# Mutating a nanobody against an Aureoumbra lagunensis lipocalin-family protein

The starting design was a 112-residue nanobody (VHH) modelled against a lipocalin/cytosolic fatty-acid binding domain-containing protein from Aureoumbra lagunensis. All structures and binding effects described here were computed, not measured in a laboratory.

Target sequence: MSDPSYIIGTWRSVAHDGEMDKFFTERGIPFPIRKILTLMADHGEVIFEIKNNELVETEVGTFKNTVKEGRPLDGTKVPFVAPDGVKGMTYYEFSDGMIKIIEVVTEDDQVIHEFKQEGDKVIRKISNSKSGTFFTITLARK

Starting nanobody: EVQLVESGGGLVQAGGSLRLSCVASGITDPSLINAWYRQPPGNERDWVATISQRYTAYADSVKGRFTVSRDNAKNTLYLQMNSLEPEDTATYYCWDFRYKIWGQGTLVTVSS

Computed backbone of the complex, before any changes:
Amino acid sequence: MSDPSYIIGTWRSVAHDGEMDKFFTERGIPFPIRKILTLMADHGEVIFEIKNNELVETEVGTFKNTVKEGRPLDGTKVPFVAPDGVKGMTYYEFSDGMIKIIEVVTEDDQVIHEFKQEGDKVIRKISNSKSGTFFTITLARK
Amino acid sequence: EVQLVESGGGLVQAGGSLRLSCVASGITDPSLINAWYRQPPGNERDWVATISQRYTAYADSVKGRFTVSRDNAKNTLYLQMNSLEPEDTATYYCWDFRYKIWGQGTLVTVSS
């Protein structure tokens, strides 16, 4: 289907831009939590791996890591549970020359992650499909 | 069933200290994002502090006096409250981000 190899490795979040607070507000995240999420966006760490023909994302924590559901590279949709407990389906896609991860809560309510290569960095664009509201996180290799 | 139980409230003189605890039970998939809120008598529930694995945040009215912490192995959330003022009088509640649940509350009364 595609070559996701450019995303493999350990990445550190070094900057963010765009309408992050508006995005989280639209997702129903309370103000106190949005303050914490903004801090995470500038200082977080993520690991991407290919295991058993699935793209696996691990969010690094100080006490425990969160290994997200592996997303088959053939685009098969799998169940997921968001950090706030919202349930949905998620899948891998390669289009427009880049990796995309789509999280589907309902047919009309999706969160789209797009990973664009920019030199030695990757720009992760996170958008609300319904409103078009988005923000970006700049990832640098650790 | 996931439950949150607060404890440690009581009557304290202004300038004093208290440590609140919130024990979570029935959790198999902890979010590790929790908050303390408080409800002063006759008022709405106000945010006090939030904790995640990496970060804490505080309401301006409690910065420097209150400290939120968590013992992840015991699923227990703490609020250390120092330099208490009569305006801190409230029922204090813990809250879990993933399960969107509240505890029953623990009353803190700060007398002059």

Residues are numbered sequentially along each chain, not by an antibody scheme. The nanobody sat across a largely hydrophobic target helix and its neighboring loops. Framework Trp47 and CDR2 Thr50 rested on the target's Pro32, Lys35 and Ile36, while binder Tyr55 lay against target Leu39, Met40 and His43. Binder Gln53 hydrogen-bonded to the target loop from Thr62 to Lys64. In CDR3, Trp95, Phe97 and Lys100 together covered the target's Ile29, Ile33, Pro83 and Asp84.

Each mutant was compared with its parent, the best design up to that point.

## Ser52Ile, Tyr55His and Phe97Trp

Ser52Ile, Tyr55His and Phe97Trp together were predicted to impair binding severely. No reliable complex emerged, so the new contacts could not be read. In the parent, Ser52 had only grazed target Ile36, whereas both aromatic residues had packed against the target. No single mutation could be blamed.

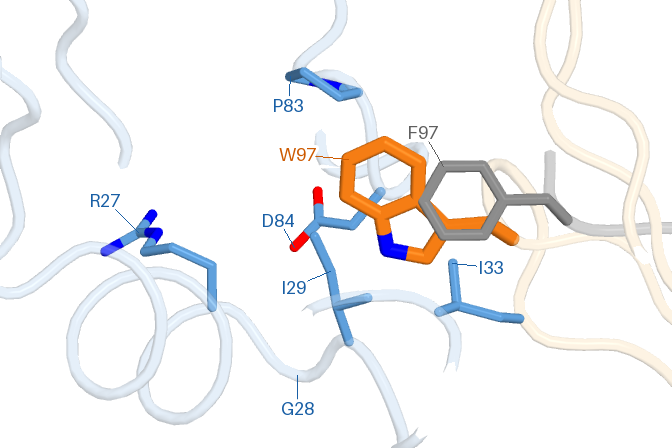
Phe97Trp near target Ile29, Ile33, Pro83 and Asp84, with the old side chain gray, the new one orange and target residues blue. Here and below, any dashes link polar atoms that lie close in one sampled model; the text counts only contacts that most of the models share.

## Ala57Val

Ala57Val made the nanobody bind about the same in the prediction. Alanine had hardly reached target Ile36, while the larger valine packed against both Ile36 and Lys35. Nearby, binder Gln53 and Arg54 lost some loop contacts and Gln53 made others, so gains and losses may have cancelled. The parent was kept.

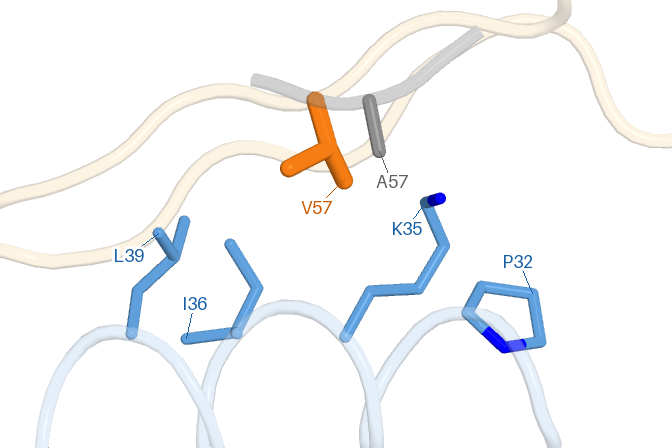
Ala57Val beside target Pro32, Lys35, Ile36 and Leu39.

## Thr50Pro, Ser52Gly and Phe97Arg

Applied to the parent, Thr50Pro, Ser52Gly and Phe97Arg strongly disfavored predicted binding, and the mutant had no dependable pose. Proline could have distorted the backbone where Thr50 met target Ile36, and glycine could have loosened CDR2. Arginine brought a charge to the mostly nonpolar patch that Phe97 had covered.

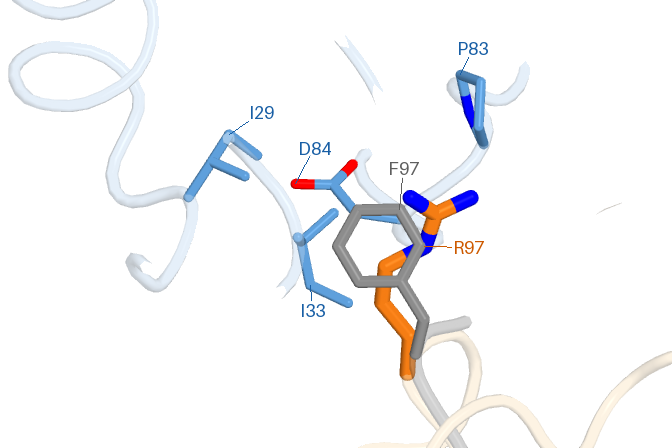
Phe97Arg laid onto the parent's pose, with target Ile29, Ile33, Pro83 and Asp84.

## Thr50Lys

Thr50Lys alone sharply impaired modelled binding, leaving no credible pose. Threonine had fitted against Ile36 on the target helix. A long, charged lysine probably could neither fit there nor stay solvated, which suggested that this position needed a compact, uncharged side chain.

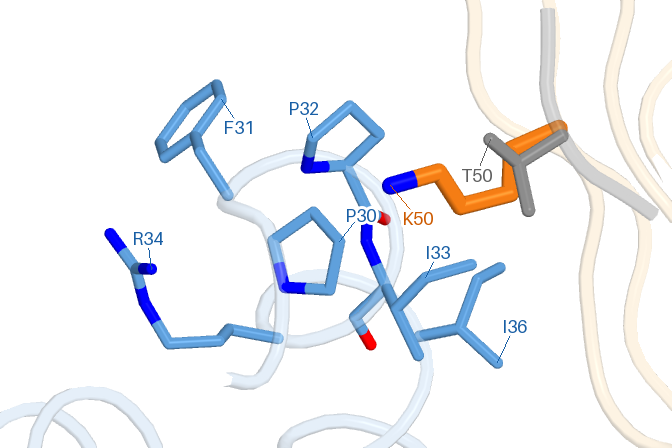
Thr50Lys laid onto the parent's pose, with target Pro32, Ile33 and Ile36.

## Tyr55Asp, Thr56Ala and Phe97Trp

Tyr55Asp, Thr56Ala and Phe97Trp made the nanobody bind better in the prediction, and this mutant became the parent. Asp55 packed on target Ile36 and Leu39, giving up tyrosine's reach to Met40 and His43. Position 56 stayed peripheral, and the binder's Ile33 gained contact with target Ile36.

Trp97 touched the same target residues as phenylalanine, but its larger ring may have covered them more fully. The credit could not be divided among the mutations, although Phe97Trp was evidently not enough to have sunk the first mutant by itself.

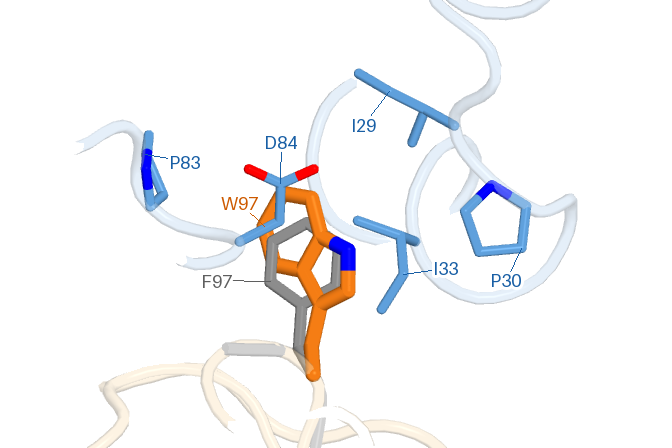
Phe97Trp among target Ile29, Pro30, Ile33, Pro83 and Asp84.

## Ser52Ile, Ala57Phe and Trp97Val

Introduced together, Ser52Ile, Ala57Phe and Trp97Val heavily disfavored computed binding, with no trustworthy pose. Valine removed the broad ring from the target's Ile29 and Pro83 patch, while the other mutations added bulk beside the helix, where Ser52 had now been touching target Met40. Ser52Ile had appeared in both this and the first mutant, making it a suspect without proving the case.

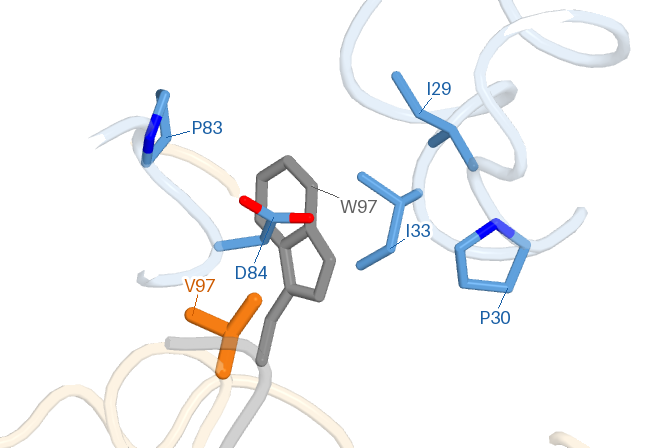
Trp97Val laid onto the parent's pose, with target Ile29, Ile33, Pro83 and Asp84.

## Asp55Tyr

The reversion Asp55Tyr did not appreciably move predicted binding. Tyrosine regained target Met40 and His43 and hydrogen-bonded to the His43 backbone, but it left Ile36, and binder Lys100 stopped packing on target Asp84. Since such different side chains served equally, the earlier gain more likely came from Phe97Trp, Thr56Ala or both. Asp55 stayed.

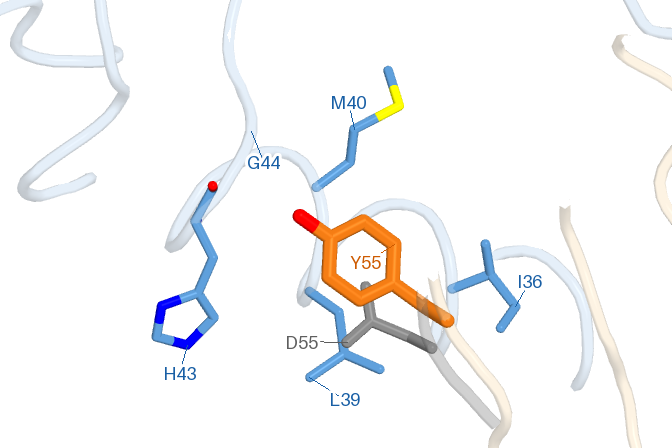
Asp55Tyr beside target Ile36, Leu39, Met40 and His43.

## Pro30Gly

Pro30Gly made the nanobody bind far better in the prediction and was carried into the new parent. This CDR1 proline had only brushed target Lys64, and glycine made no lasting contact, so direct interactions did not explain the gain.

The changes lay elsewhere. Binder Leu32 now packed on target Pro83, and binder Ile51 on target Phe63. Binder Gln53 left target Gly61 and rearranged its hydrogen bonds, pairing backbone to backbone with Thr62. Proline restricts backbone angles while glycine frees them, so CDR1 may have relaxed and let the nanobody seat better.

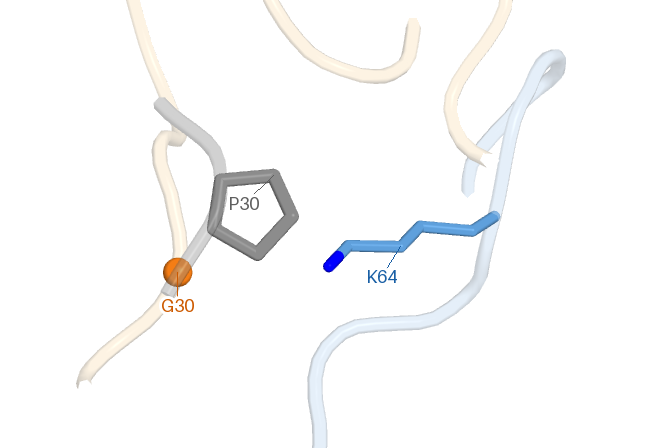
Pro30Gly near target Lys64.

## Gln53Glu, Trp97Ile and Lys100Tyr

Applied to this parent, Gln53Glu, Trp97Ile and Lys100Tyr strongly disfavored predicted binding, and no convincing complex formed. Glutamate added a charge at the target's Thr62 to Lys64 loop, isoleucine replaced the large CDR3 ring, and tyrosine removed the lysine that had hydrogen-bonded to the target's Asp84 backbone. Any of these could have mattered.

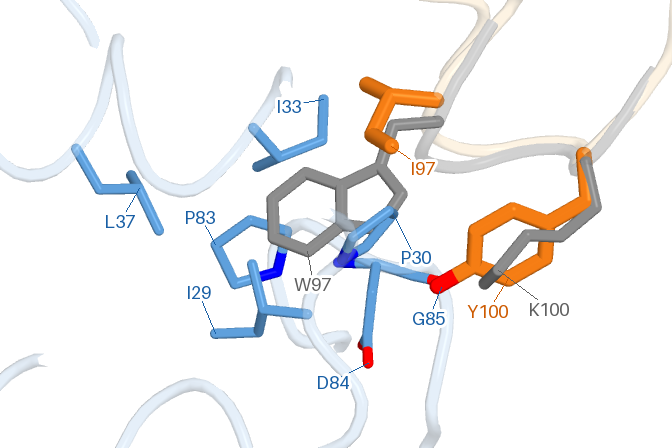
Trp97Ile and Lys100Tyr laid onto the parent's pose, with target Ile29, Ile33, Pro83 and Asp84.

## Ala57Val in the Gly30 parent

Ala57Val again left modelled binding essentially unchanged. Alanine already touched target Lys35, and valine extended to Ile36 and Leu39, while binder Ser52 also met Ile36. As before, more contact did not mean a better design, so alanine remained.

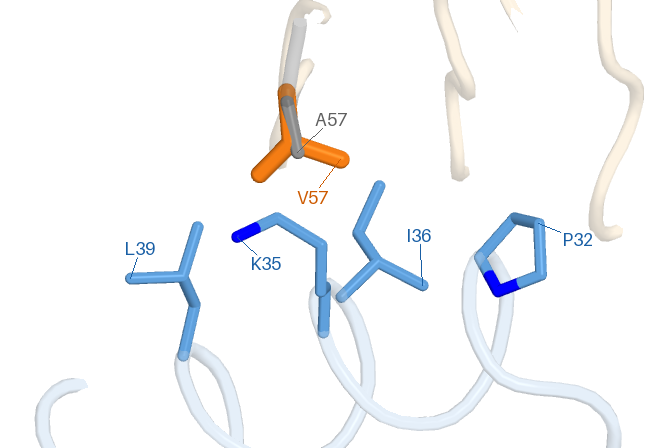
Ala57Val with target Pro32, Lys35, Ile36 and Leu39.

## Ile51Asp, Arg54Lys and Asp55Glu

Ile51Asp, Arg54Lys and Asp55Glu made the nanobody bind much worse in the prediction. Asp51 lost the contact with target Phe63, plausibly because a carboxylate is a poor partner for an aromatic face. Lys54 kept arginine's hydrogen bond to the target's His43 backbone but not the one to Thr62, and binder Gln53 lost its backbone pairing with the same loop. Glu55 reached target Met40 and hydrogen-bonded to His43, without rescuing the mutant.

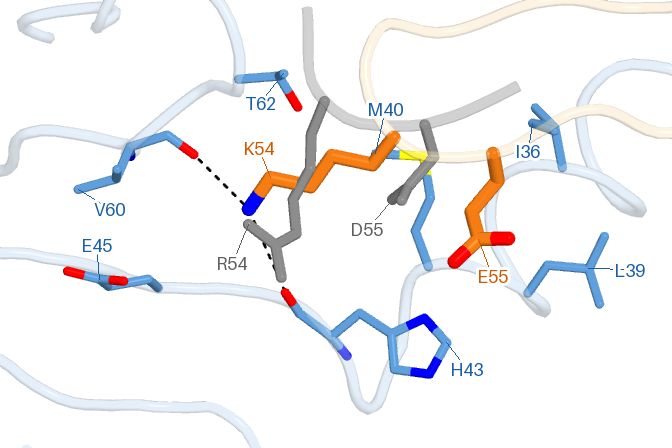
Arg54Lys and Asp55Glu near target Leu39, Met40, His43, Val60 and Thr62.

## Arg54Leu, Asp55Ser and Ala57Leu

The combination of Arg54Leu, Asp55Ser and Ala57Leu greatly disfavored computed binding and could not be placed reliably. Arg54 had bridged target His43 and the loop at Gly61 and Thr62, and leucine has no side-chain group for hydrogen bonding. That was a plausible cause, though the accompanying changes along the helix confounded it.

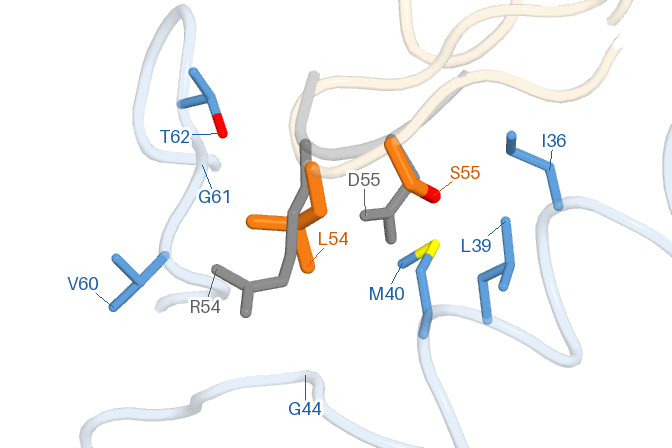
Arg54Leu and Asp55Ser laid onto the parent's pose, with target Leu39, Met40, Gly61 and Thr62.

## Asp55Ile, Ala57Leu and Lys100Asn

Asp55Ile, Ala57Leu and Lys100Asn were predicted to impair binding greatly. Ile55 added contact with target Met40 and Leu57 with Ile36, but the shorter Asn100 lost the hydrogen bond to the target's Asp84 backbone. Binder Leu32, Trp47 and Ile51 also slipped from target Pro83, Lys35 and Phe63, respectively. Extra bulk on the helix, the missing lysine or both may have shifted the nanobody.

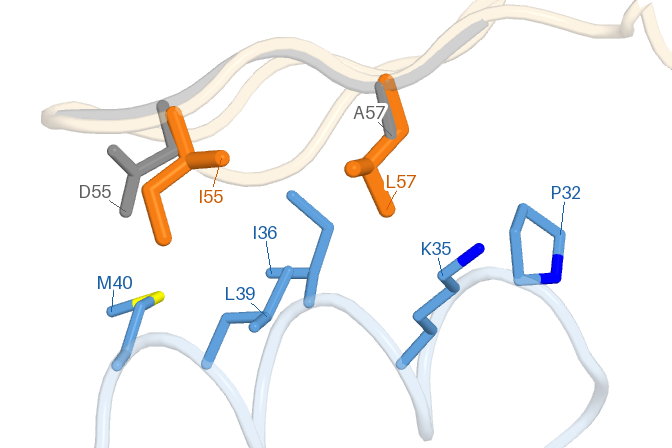
Asp55Ile and Ala57Leu, with the parent laid onto the mutant's pose, near target Lys35, Ile36, Leu39 and Met40.

## Ile51Arg, Asp55Gln and Arg98His

Ile51Arg, Asp55Gln and Arg98His made the nanobody bind far worse in the model. His98 hydrogen-bonded to the backbone of target Pro83 and Gly85, which arginine had only skimmed, and Gln55 reached target Met40. However, Arg51 left target Phe63, and the binder's Leu32 and Ile33 lost their packing on the target's Pro83 and Ile33. As with aspartate, a charge at position 51 accompanied the loss of Phe63 contact there, though neither mutation was isolated.

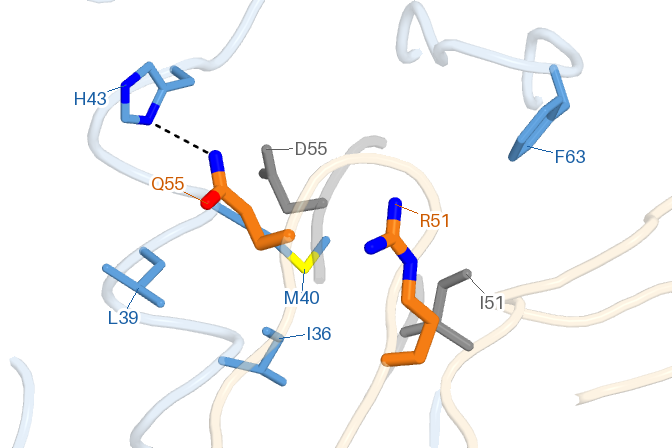
Asp55Gln and Ile51Arg near target Ile36, Leu39, Met40 and Phe63.

## Asp29Ile, Ile51Met and Trp97Met

Applied to the parent, Asp29Ile, Ile51Met and Trp97Met strongly disfavored predicted binding, leaving the pose uncertain. Asp29 had made no persistent contact, so any effect there was probably indirect. Both methionines were hydrophobic, but their flexible chains may have been poor substitutes for branched Ile51 on target Phe63 and flat Trp97 on the patch around target Ile29.

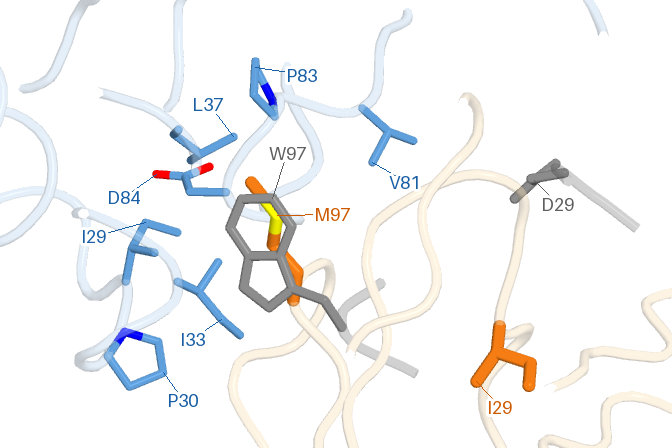
Trp97Met and Asp29Ile, with target Ile29, Ile33, Pro83 and Asp84.

## Arg54Leu

Arg54Leu on its own severely impaired predicted binding. Leucine packed on target Met40 and bonded to Thr62 through its backbone, but lost arginine's hydrogen bond to His43 and its packing on His43, Gly44 and Gly61. Binder Arg70 and Lys100 also lost their holds on target Phe63 and Asp84, despite new contacts at target Pro32. Arginine's long, hydrogen-bonding side chain therefore seemed to help position the whole nanobody.

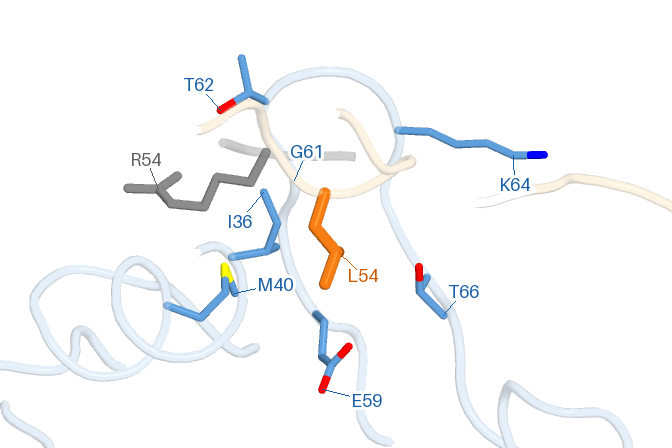
Arg54Leu near target Met40, Gly61 and Thr62.

## The resulting design

The best design carried Pro30Gly, Tyr55Asp, Thr56Ala and Phe97Trp. It was predicted to bind far better than the starting nanobody, with a confidently modelled interface.

Final nanobody: EVQLVESGGGLVQAGGSLRLSCVASGITDGSLINAWYRQPPGNERDWVATISQRDAAYADSVKGRFTVSRDNAKNTLYLQMNSLEPEDTATYYCWDWRYKIWGQGTLVTVSS

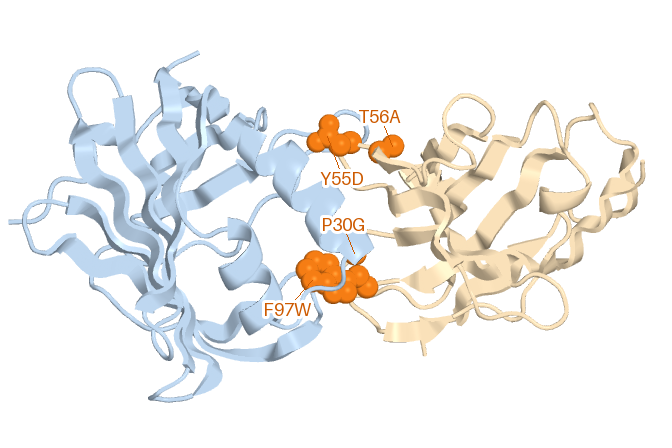
The whole final complex, with the target pale blue, the binder pale orange and side chains that differ from the start as orange spheres.

## What the predictions favored against this target

The predictions favored hydrophobic cover for the target helix, supplied by binder Ile33, Trp47, Trp95 and a compact Thr50. They also favored an aromatic ring at binder position 97, over target Ile29, Ile33, Pro83 and Asp84. Every nonaromatic replacement there fared badly, though always alongside other mutations.

At the target loops, the preferred design had Gln53 pairing with the Thr62 and Phe63 backbone, Arg54 reaching His43, nonpolar Ile51 on Phe63, and Lys100 bonding to the Asp84 backbone. Glycine at binder position 30 gave the largest predicted gain, apparently through backbone freedom. Position 55 accepted aspartate or tyrosine, and position 57 alanine or valine.

The clearest things to avoid were lysine at binder position 50 and leucine at 54. Combined mutants also cautioned against charge at 51, replacing Ser52 and large residues at 57. Extra contacts on the helix brought no predicted benefit when they came with a weaker hold on the surrounding loops.